The target is a RidA family protein from Actinomycetes.

Target sequence: MTIERQNPPALHPTPGYHHVTTVDARRTVHLAGQCPLTPDGAVVPGDVLAQADQVVANTEAALSHAGAAPEDVVRTVIYVATSDRPTLSAVWQRFTESSIAAAFTTASTLVGVTCLGYPGQLVELDVTAALA

Starting minibinder sequence: SERAEEIVEELMKYVKDVEEYRAARRELREALEENADDPEATELLGEIIMLLYKAFAASQGGEKAFIKKGYLNQ

The predicted pose of the binder on its target:
């Protein structure tokens, strides 16, 4: 199985992600949106970056359960509860410098939203992976 | 878990390049499928797969270096 990452010449250059990710997969792994909650259901204290770190840990646990690694990710969507573009950039940088950085080399979306589902929640990560 | 870490430490004595890494990963995923009805085995194997990825990426100079070496591109 090969995951192809392509930026068509007709589209703008990208900072690490790719416009098109193509894969022929025997299995697809769809994670629920990963939230910055501890296993006991509490949103971690701290700012959006502290929450992003918990989202990274939770994403690792979910991928691990499925027998996947960040290199198997084919799609991400990052939701941030903010209207502040520097905050979006900081969250992108935190994820691309994390232990799951490889996930963000694929088709990826970064978006600010009005709110997220858990009280105090500032960030959420949606991940799809492909396995042979 | 401490067991998964010990197994990965042992595996890394023999995994020196990307082809050996990919072979080890393939064997672990095959074992995961063969043991799909055993939750304890699948939890351990999934953990080993993740830790092996991290250990190999670290051995290549870290996550960014692993990506820059083109190991994600075929």
């Amino acid at each position: 199985m090969t995951i192809e990452r392509q930026n068509p010449p007709a589209l703008h250059p990208t900072p690490g992600y790719h416009h098109v990710t193509t894969v022929d997969a025997r299995r697809t792994v769809h994670l629920a949106g990963q939230c910055p909650l501890t296993p006991d259901g509490a949103v971690v204290p701290g700012d959006v970056l502290a929450q992003a770190d918990q989202v990274v840990a939770n994403t690792e646990a979910a991928l691990s359960h499925a027998g996947a690694a960040p290199e198997d990710v084919v799609r991400t969507v990052i939701y941030v509860a903010t209207s502040d573009r520097p905050t979006l950039s900081a969250v992108w940088q935190r994820f691309t410098e994390s232990s799951i950085a490889a996930a963000f080399t694929t088709a990826s979306t970064l978006v600010g939203v009005t709110c997220l589902g858990y009280p105090g929640q500032l960030v959420e990560l949606d991940v799809t992976a492909a396995l042979a | 878990s401490e067991r998964a870490e010990e197994i990965v430490e042992e595996l890394m004595k023999y995994v020196k390049d990307v082809e050996e890494y990919r072979a080890a990963r393939r064997e672990l995923r095959e074992a995961l499928e063969e043991n799909a009805d055993d939750p304890e085995a699948t939890e351990l194997l999934g953990e080993i797969i993740m830790l092996l990825y991290k250990a190999f990426a670290a051995s290549q100079g870290g996550e960014k270096a692993f990506i820059k070496k083109g190991y994600l591109n075929q």

All structures and outcomes here are computed predictions, and none has been measured in a laboratory.

The first variant carries R29F, in binder helix 2, where the arginine forms a salt bridge with target D72 and a hydrogen bond to the backbone of target G67. The swap is predicted to be severely damaging, and the starting design remains the baseline. No reliable pose emerges, but phenylalanine can make neither polar interaction, which may explain the loss.

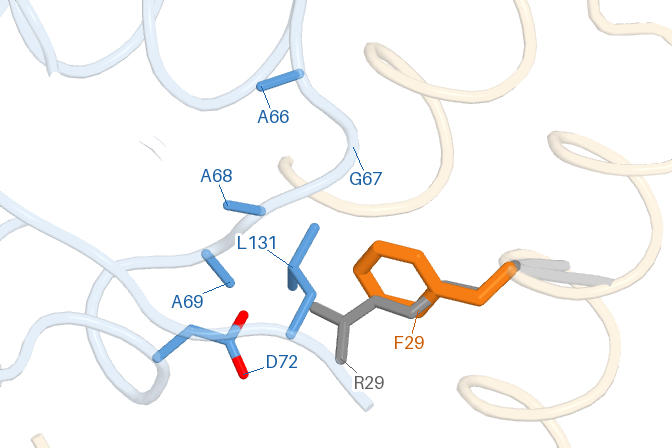
R29F is overlaid on the earlier design's pose near target G67 and D72, with the old side chain gray, the new one orange and target residues blue. Dashes in these pictures mark polar contacts in a single prediction; the discussion ignores those that don't recur across predictions.

R29N replaces the same arginine, alongside N73A at a loop residue that grazes target R5. Predicted binding is weaker. The asparagine keeps the bond to target G67 but loses the salt bridge, while the alanine only skims target T2, I3 and R5. The missing charge may matter, although binder R25 takes up the pairing with target D72 and the two swaps cannot be separated.

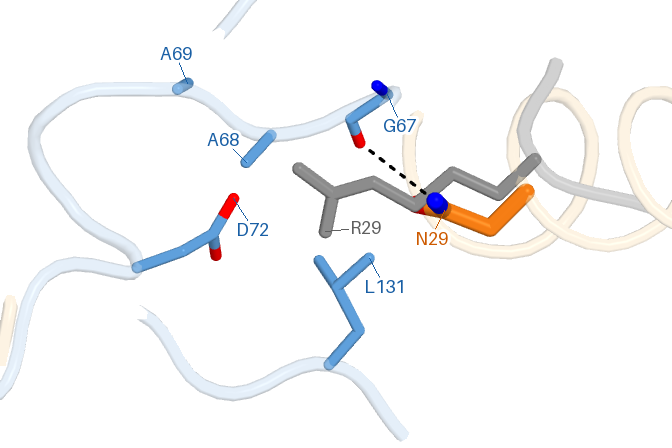
R29N is shown beside target G67, D72 and L131.

L32H alters a helix 2 leucine that makes only marginal contact with target G67. It is predicted to improve binding and enters the baseline. The histidine hydrogen-bonds to the backbone of target H65 and rests against A66 and G67, suggesting that a polar ring suits the exposed backbone where this target helix ends. Binder E33 also gains a salt bridge to target R27, and binder N73 a hydrogen bond to target R5.

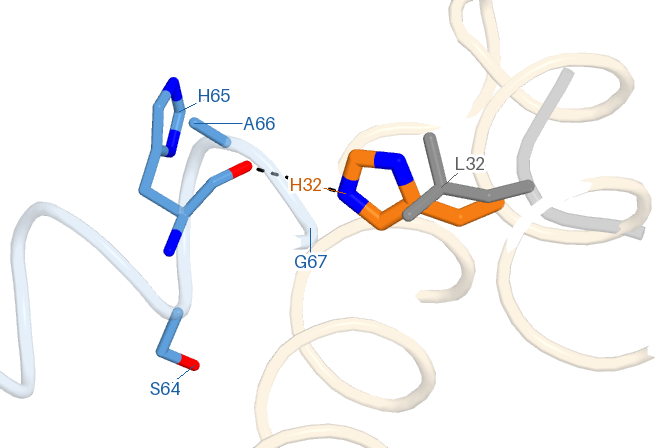
L32H is shown with target H65, A66 and G67.

In helix 4, K64L replaces a lysine that now only brushes target E97. The swap is predicted to be tolerated, leaving the baseline unchanged. Leucine settles against target A101, but binder L72 loses its hold on target R5, so gains and losses may cancel.

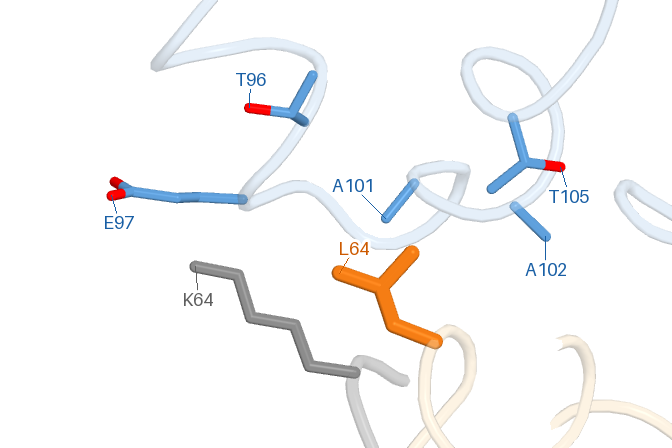
K64L appears near target E97 and A101.

The next variant combines E33L, at the glutamate paired with target R26 and R27, and F66A, at a helix 4 ring lightly touching target E71. Together they are predicted to impair binding. Both salt bridges disappear, the alanine has no lasting target contact, and binder L72 loses contact with target R5 and T105. Either swap could contribute, through lost charge pairing or lost bulk.

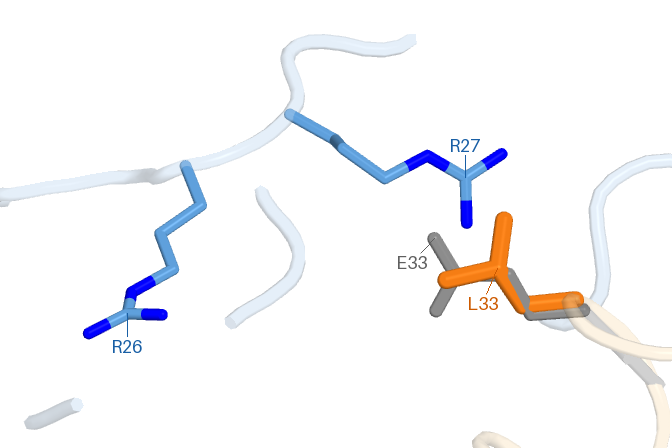
E33L is drawn with target R26 and R27.

E33W alone changes the same partner of target R26 and R27. Predicted binding is essentially unchanged, and the swap is not kept. Tryptophan lies against target R27 and A132, so its broad ring may compensate for the salt bridges, which appear replaceable.

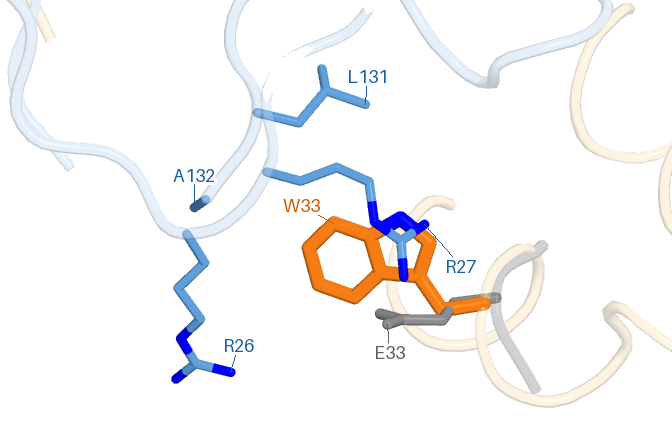
E33W is shown among target R26, R27 and A132.

R29N, at the arginine linked to target G67 and D72, is now joined by G46L, at a helix 3 glycine whose backbone hydrogen-bonds to target S64. Predicted binding is far weaker, and the binder cannot be placed with confidence. The loss exceeds that of the earlier R29N variant, hinting that leucine crowds a close approach between helices, though G46L is not tested alone.

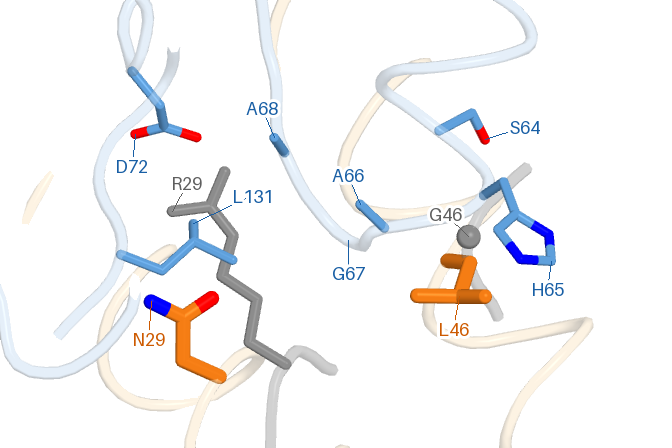
R29N and G46L are shown with target S64, G67 and D72.

M50K exchanges a helix 3 methionine nestled among target E60, L63, S64 and P70. This is predicted to be damaging. Lysine retains only the contact with target S64 and forms no salt bridge with E60. Its charged tip probably suits the nonpolar part of this patch poorly.

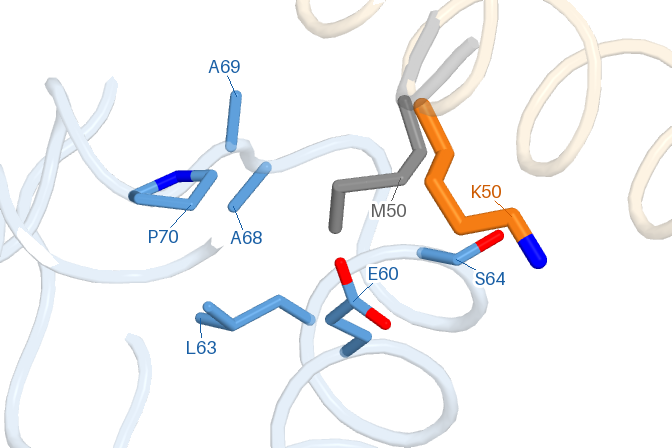
M50K is drawn with target E60, L63, S64 and P70.

One helical turn along, Y53Q replaces a tyrosine lying across target A69, P70 and E71. The swap is predicted to impair binding greatly. Glutamine still reaches target A69 and E71 but not P70, and binder E63 loses its contacts with target A101 and A102. Aromatic rings often stack well on proline, and this one may also help position the neighboring binder helix.

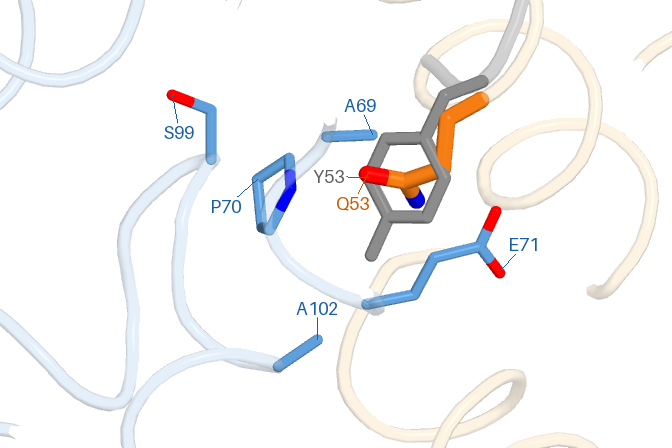
Y53Q appears beside target A69, P70 and E71.

T42L and M50Y both alter helix 3, where the threonine grazes target H65 and the methionine covers the patch around target L63. Predicted binding is weaker. The leucine makes no stable contact, while the tyrosine hydrogen-bonds to target E60 and meets S64, A69 and P70, but not L63. Contacts of the binder's terminal loop also rearrange. Both replacements of the methionine thus lose target L63, a plausible shared cause, although T42L may contribute here.

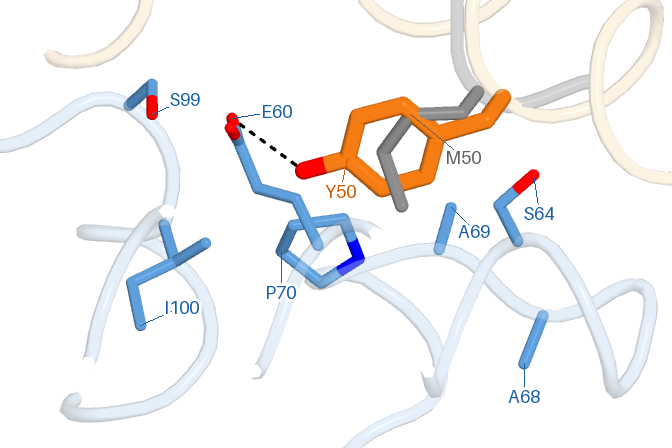
M50Y is shown with target E60, S64, A69 and P70.

K54R changes the helix 3 lysine paired with target E60, and I67L the helix 4 isoleucine resting on target A102 and T105. The combination is predicted to be damaging. Arginine preserves the salt bridge, and leucine keeps both neighbors while adding target A101, so the contacts do not explain the result.

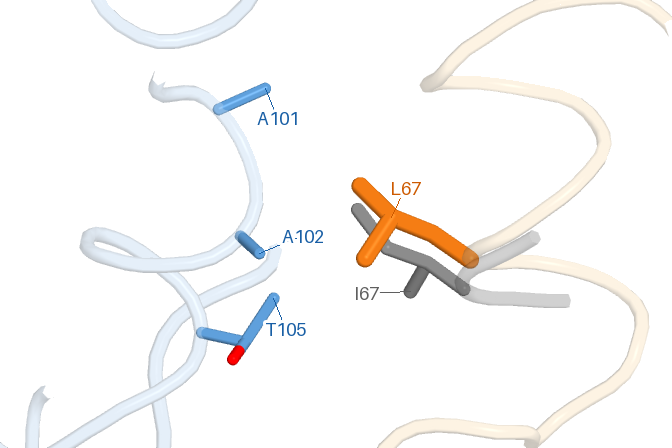
I67L is drawn with target A101, A102 and T105.

I49V shortens a helix 3 side chain seated on target G67, while F66R replaces the ring at the edge of target E71. These swaps are predicted to impair binding. Valine only skims target G67 to A69, and the new arginine finds no steady partner. The binder shifts, and its R29 loses target G67 and D72. Looser packing or the added charge could be responsible.

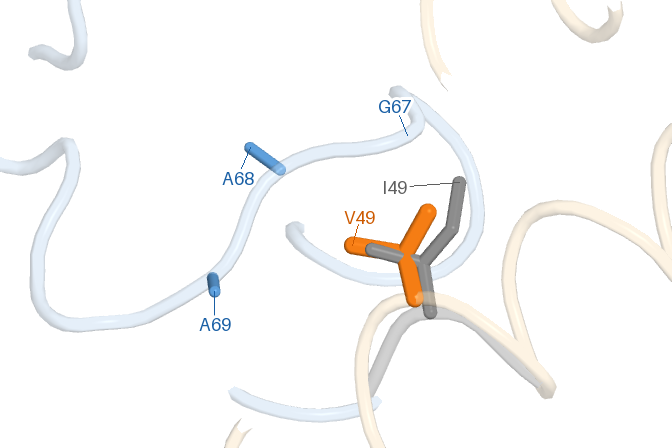
I49V appears with target G67, A68 and A69.

R29Y puts tyrosine in place of the arginine that engages target G67 and D72. Predicted binding is weaker. The ring instead lies against target L131 and A132, hydrogen-bonding to the latter's backbone, while the binder's terminal loop loses its hydrogen bonds to target R5. Taken with R29F, this suggests that an aromatic ring substitutes poorly for the original polar contacts.

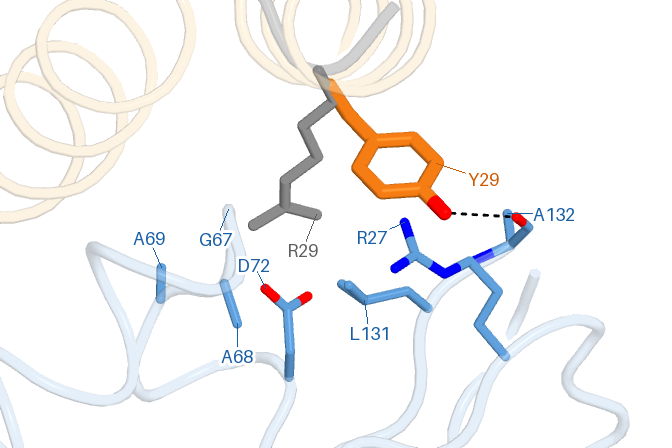
R29Y is shown among target G67, D72, L131 and A132.

E63P replaces a helix 4 glutamate that touches target A101 and hydrogen-bonds to the backbone of target A102. The swap is predicted to be advantageous and joins L32H in the baseline. Proline only brushes target S98, S99 and A101; binder K54 gains packing against target E60, and binder N73 loses its bond to target R5. These contacts do not readily explain the gain. Proline may stiffen the local backbone, or removing a negative charge may help.

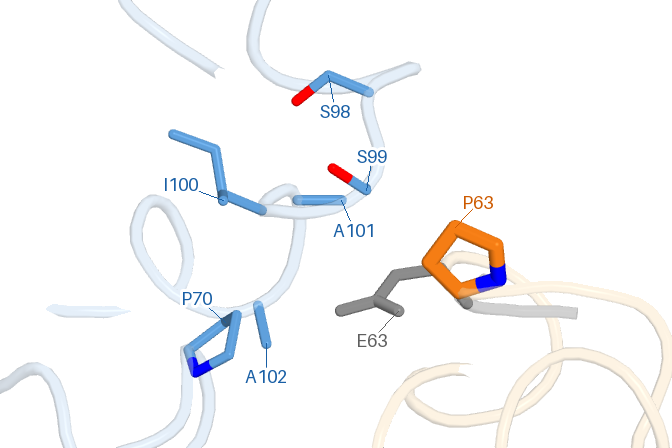
E63P is drawn near target S98, S99, A101 and A102.

In the terminal loop, L72V trims a leucine in contact with target R5, E71 and T105. It is predicted to be tolerated, but is not carried forward. Valine engages only target R5, through packing and a backbone hydrogen bond, while binder F66 settles against target E71, perhaps offsetting the shorter reach.

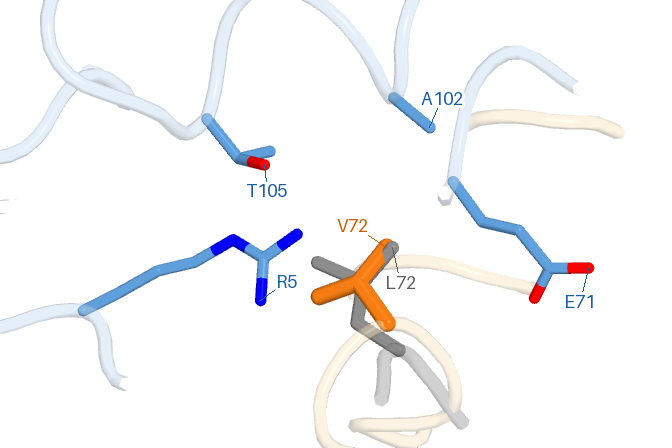
L72V is shown with target R5, E71 and T105.

E47D alters a helix 3 residue whose backbone bonds to target S64, and Q74M changes the terminal glutamine, which grazes target T2 and I3. The pair is predicted to be damaging. Aspartate keeps the backbone bond and adds another hydrogen bond to target S64, whereas methionine has no persistent contact. No clear cause emerges from these changes.

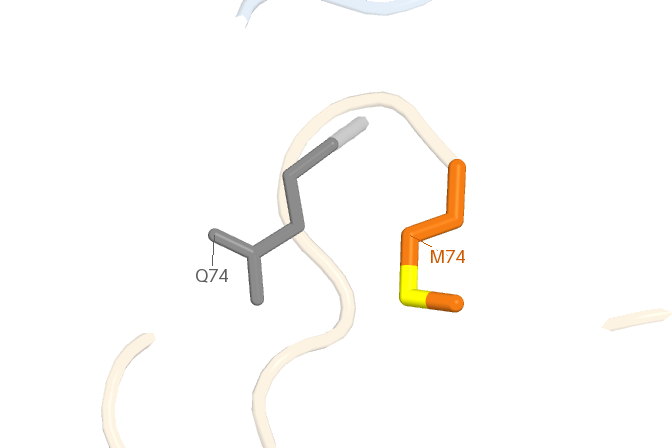
Q74M is shown with the old binder laid onto the new pose, with no target residue near enough to draw.

A31L, at a helix 2 position without steady target contact, is combined with F66Y, at the ring that lightly touches target E71. Predicted binding is stronger, and both swaps enter the baseline. The tyrosine hydrogen-bonds to target E71, while the leucine still has no regular partner on the target. Donation from the new hydroxyl to the carboxylate is a likely explanation, but an effect of leucine within the binder cannot be excluded.

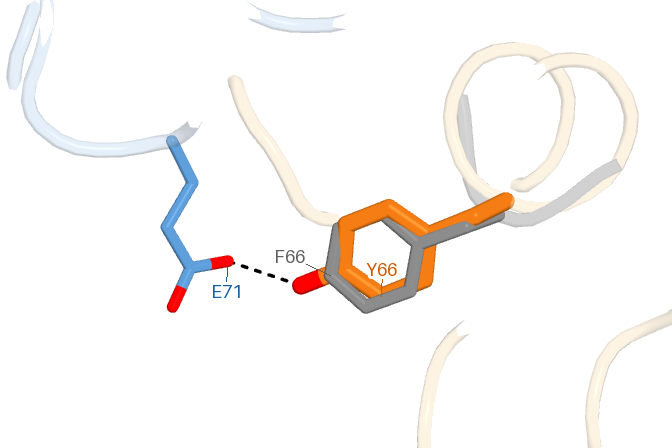
F66Y is drawn beside target E71.

R29Q replaces an arginine that, in this baseline, bonds to the backbone of target G67, leans on L131 and lies near the like charge of target R26. The swap is predicted to be tolerated, and the baseline keeps arginine. Glutamine hydrogen-bonds to both target G67 and D72, and binder H32 gains a bond to the target G67 backbone. Polar reach may therefore matter more than charge, consistent with the shorter asparagine bonding only to G67, although the baselines differ.

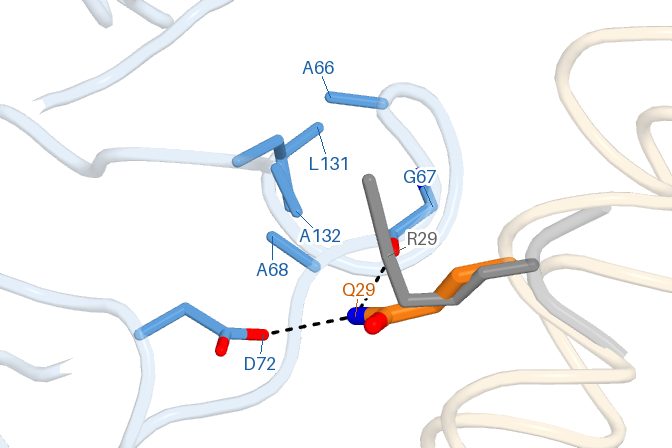
R29Q appears with target G67, D72 and L131.

I49G removes the side chain seated on target G67, and Y66H replaces the tyrosine bonded to target E71. Predicted binding is much weaker. Glycine makes no lasting contact and histidine scarcely reaches target E71, although binder H32 gains a bond to target G67. Lost packing, the lost tyrosine bond and glycine's tendency to destabilize helices could all contribute.

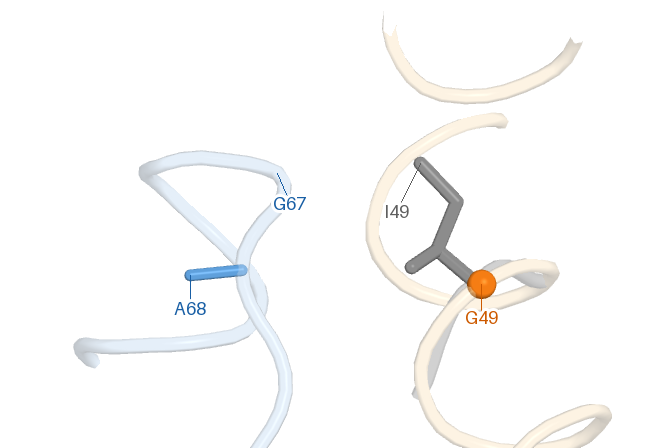
I49G is shown with target G67 and A68.

The best design overall carries A31L, L32H, E63P and F66Y. Its predicted binding is far stronger than that of the starting design, and its interface is modelled with confidence.

Final sequence: SERAEEIVEELMKYVKDVEEYRAARRELRELHEENADDPEATELLGEIIMLLYKAFAASQGGPKAYIKKGYLNQ

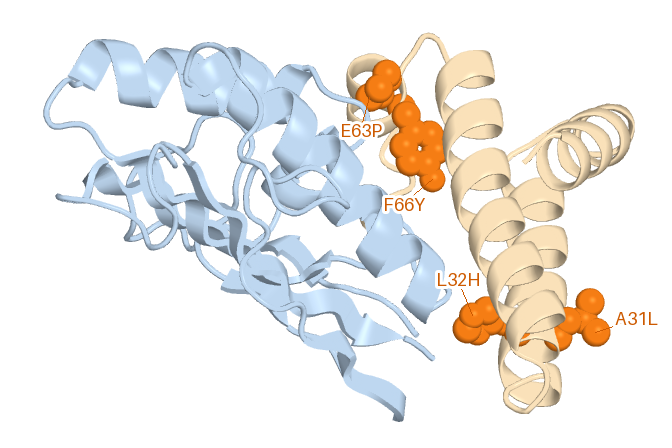
The whole final complex shows the target in pale blue and the binder in pale orange, with side chains that differ from the start as orange spheres.

The predictions favor a binder that covers the target from E60 to D72 with close packing flanked by polar contacts. On binder helix 3, this means isoleucine at 49 against target G67, a flexible nonpolar methionine at 50 reaching target L63, and an aromatic ring at 53 over target P70. Binder position 46 probably needs to stay small, and binder K54 supplies a charge partner for target E60.

Around that core, the favored design surrounds target E71 with binder Y21, R25 and Y66, and meets the exposed target backbone with histidine at 32 and a long hydrogen-bond donor, arginine or glutamine, at 29. Proline is preferred to glutamate at binder position 63, while positions 33, 64 and 72 accept some variation. The predictions disfavor aromatic rings at 29, lysine at 50 and glutamine at 53, and, on the less certain evidence of paired swaps, added bulk at 46 or smaller side chains at 49.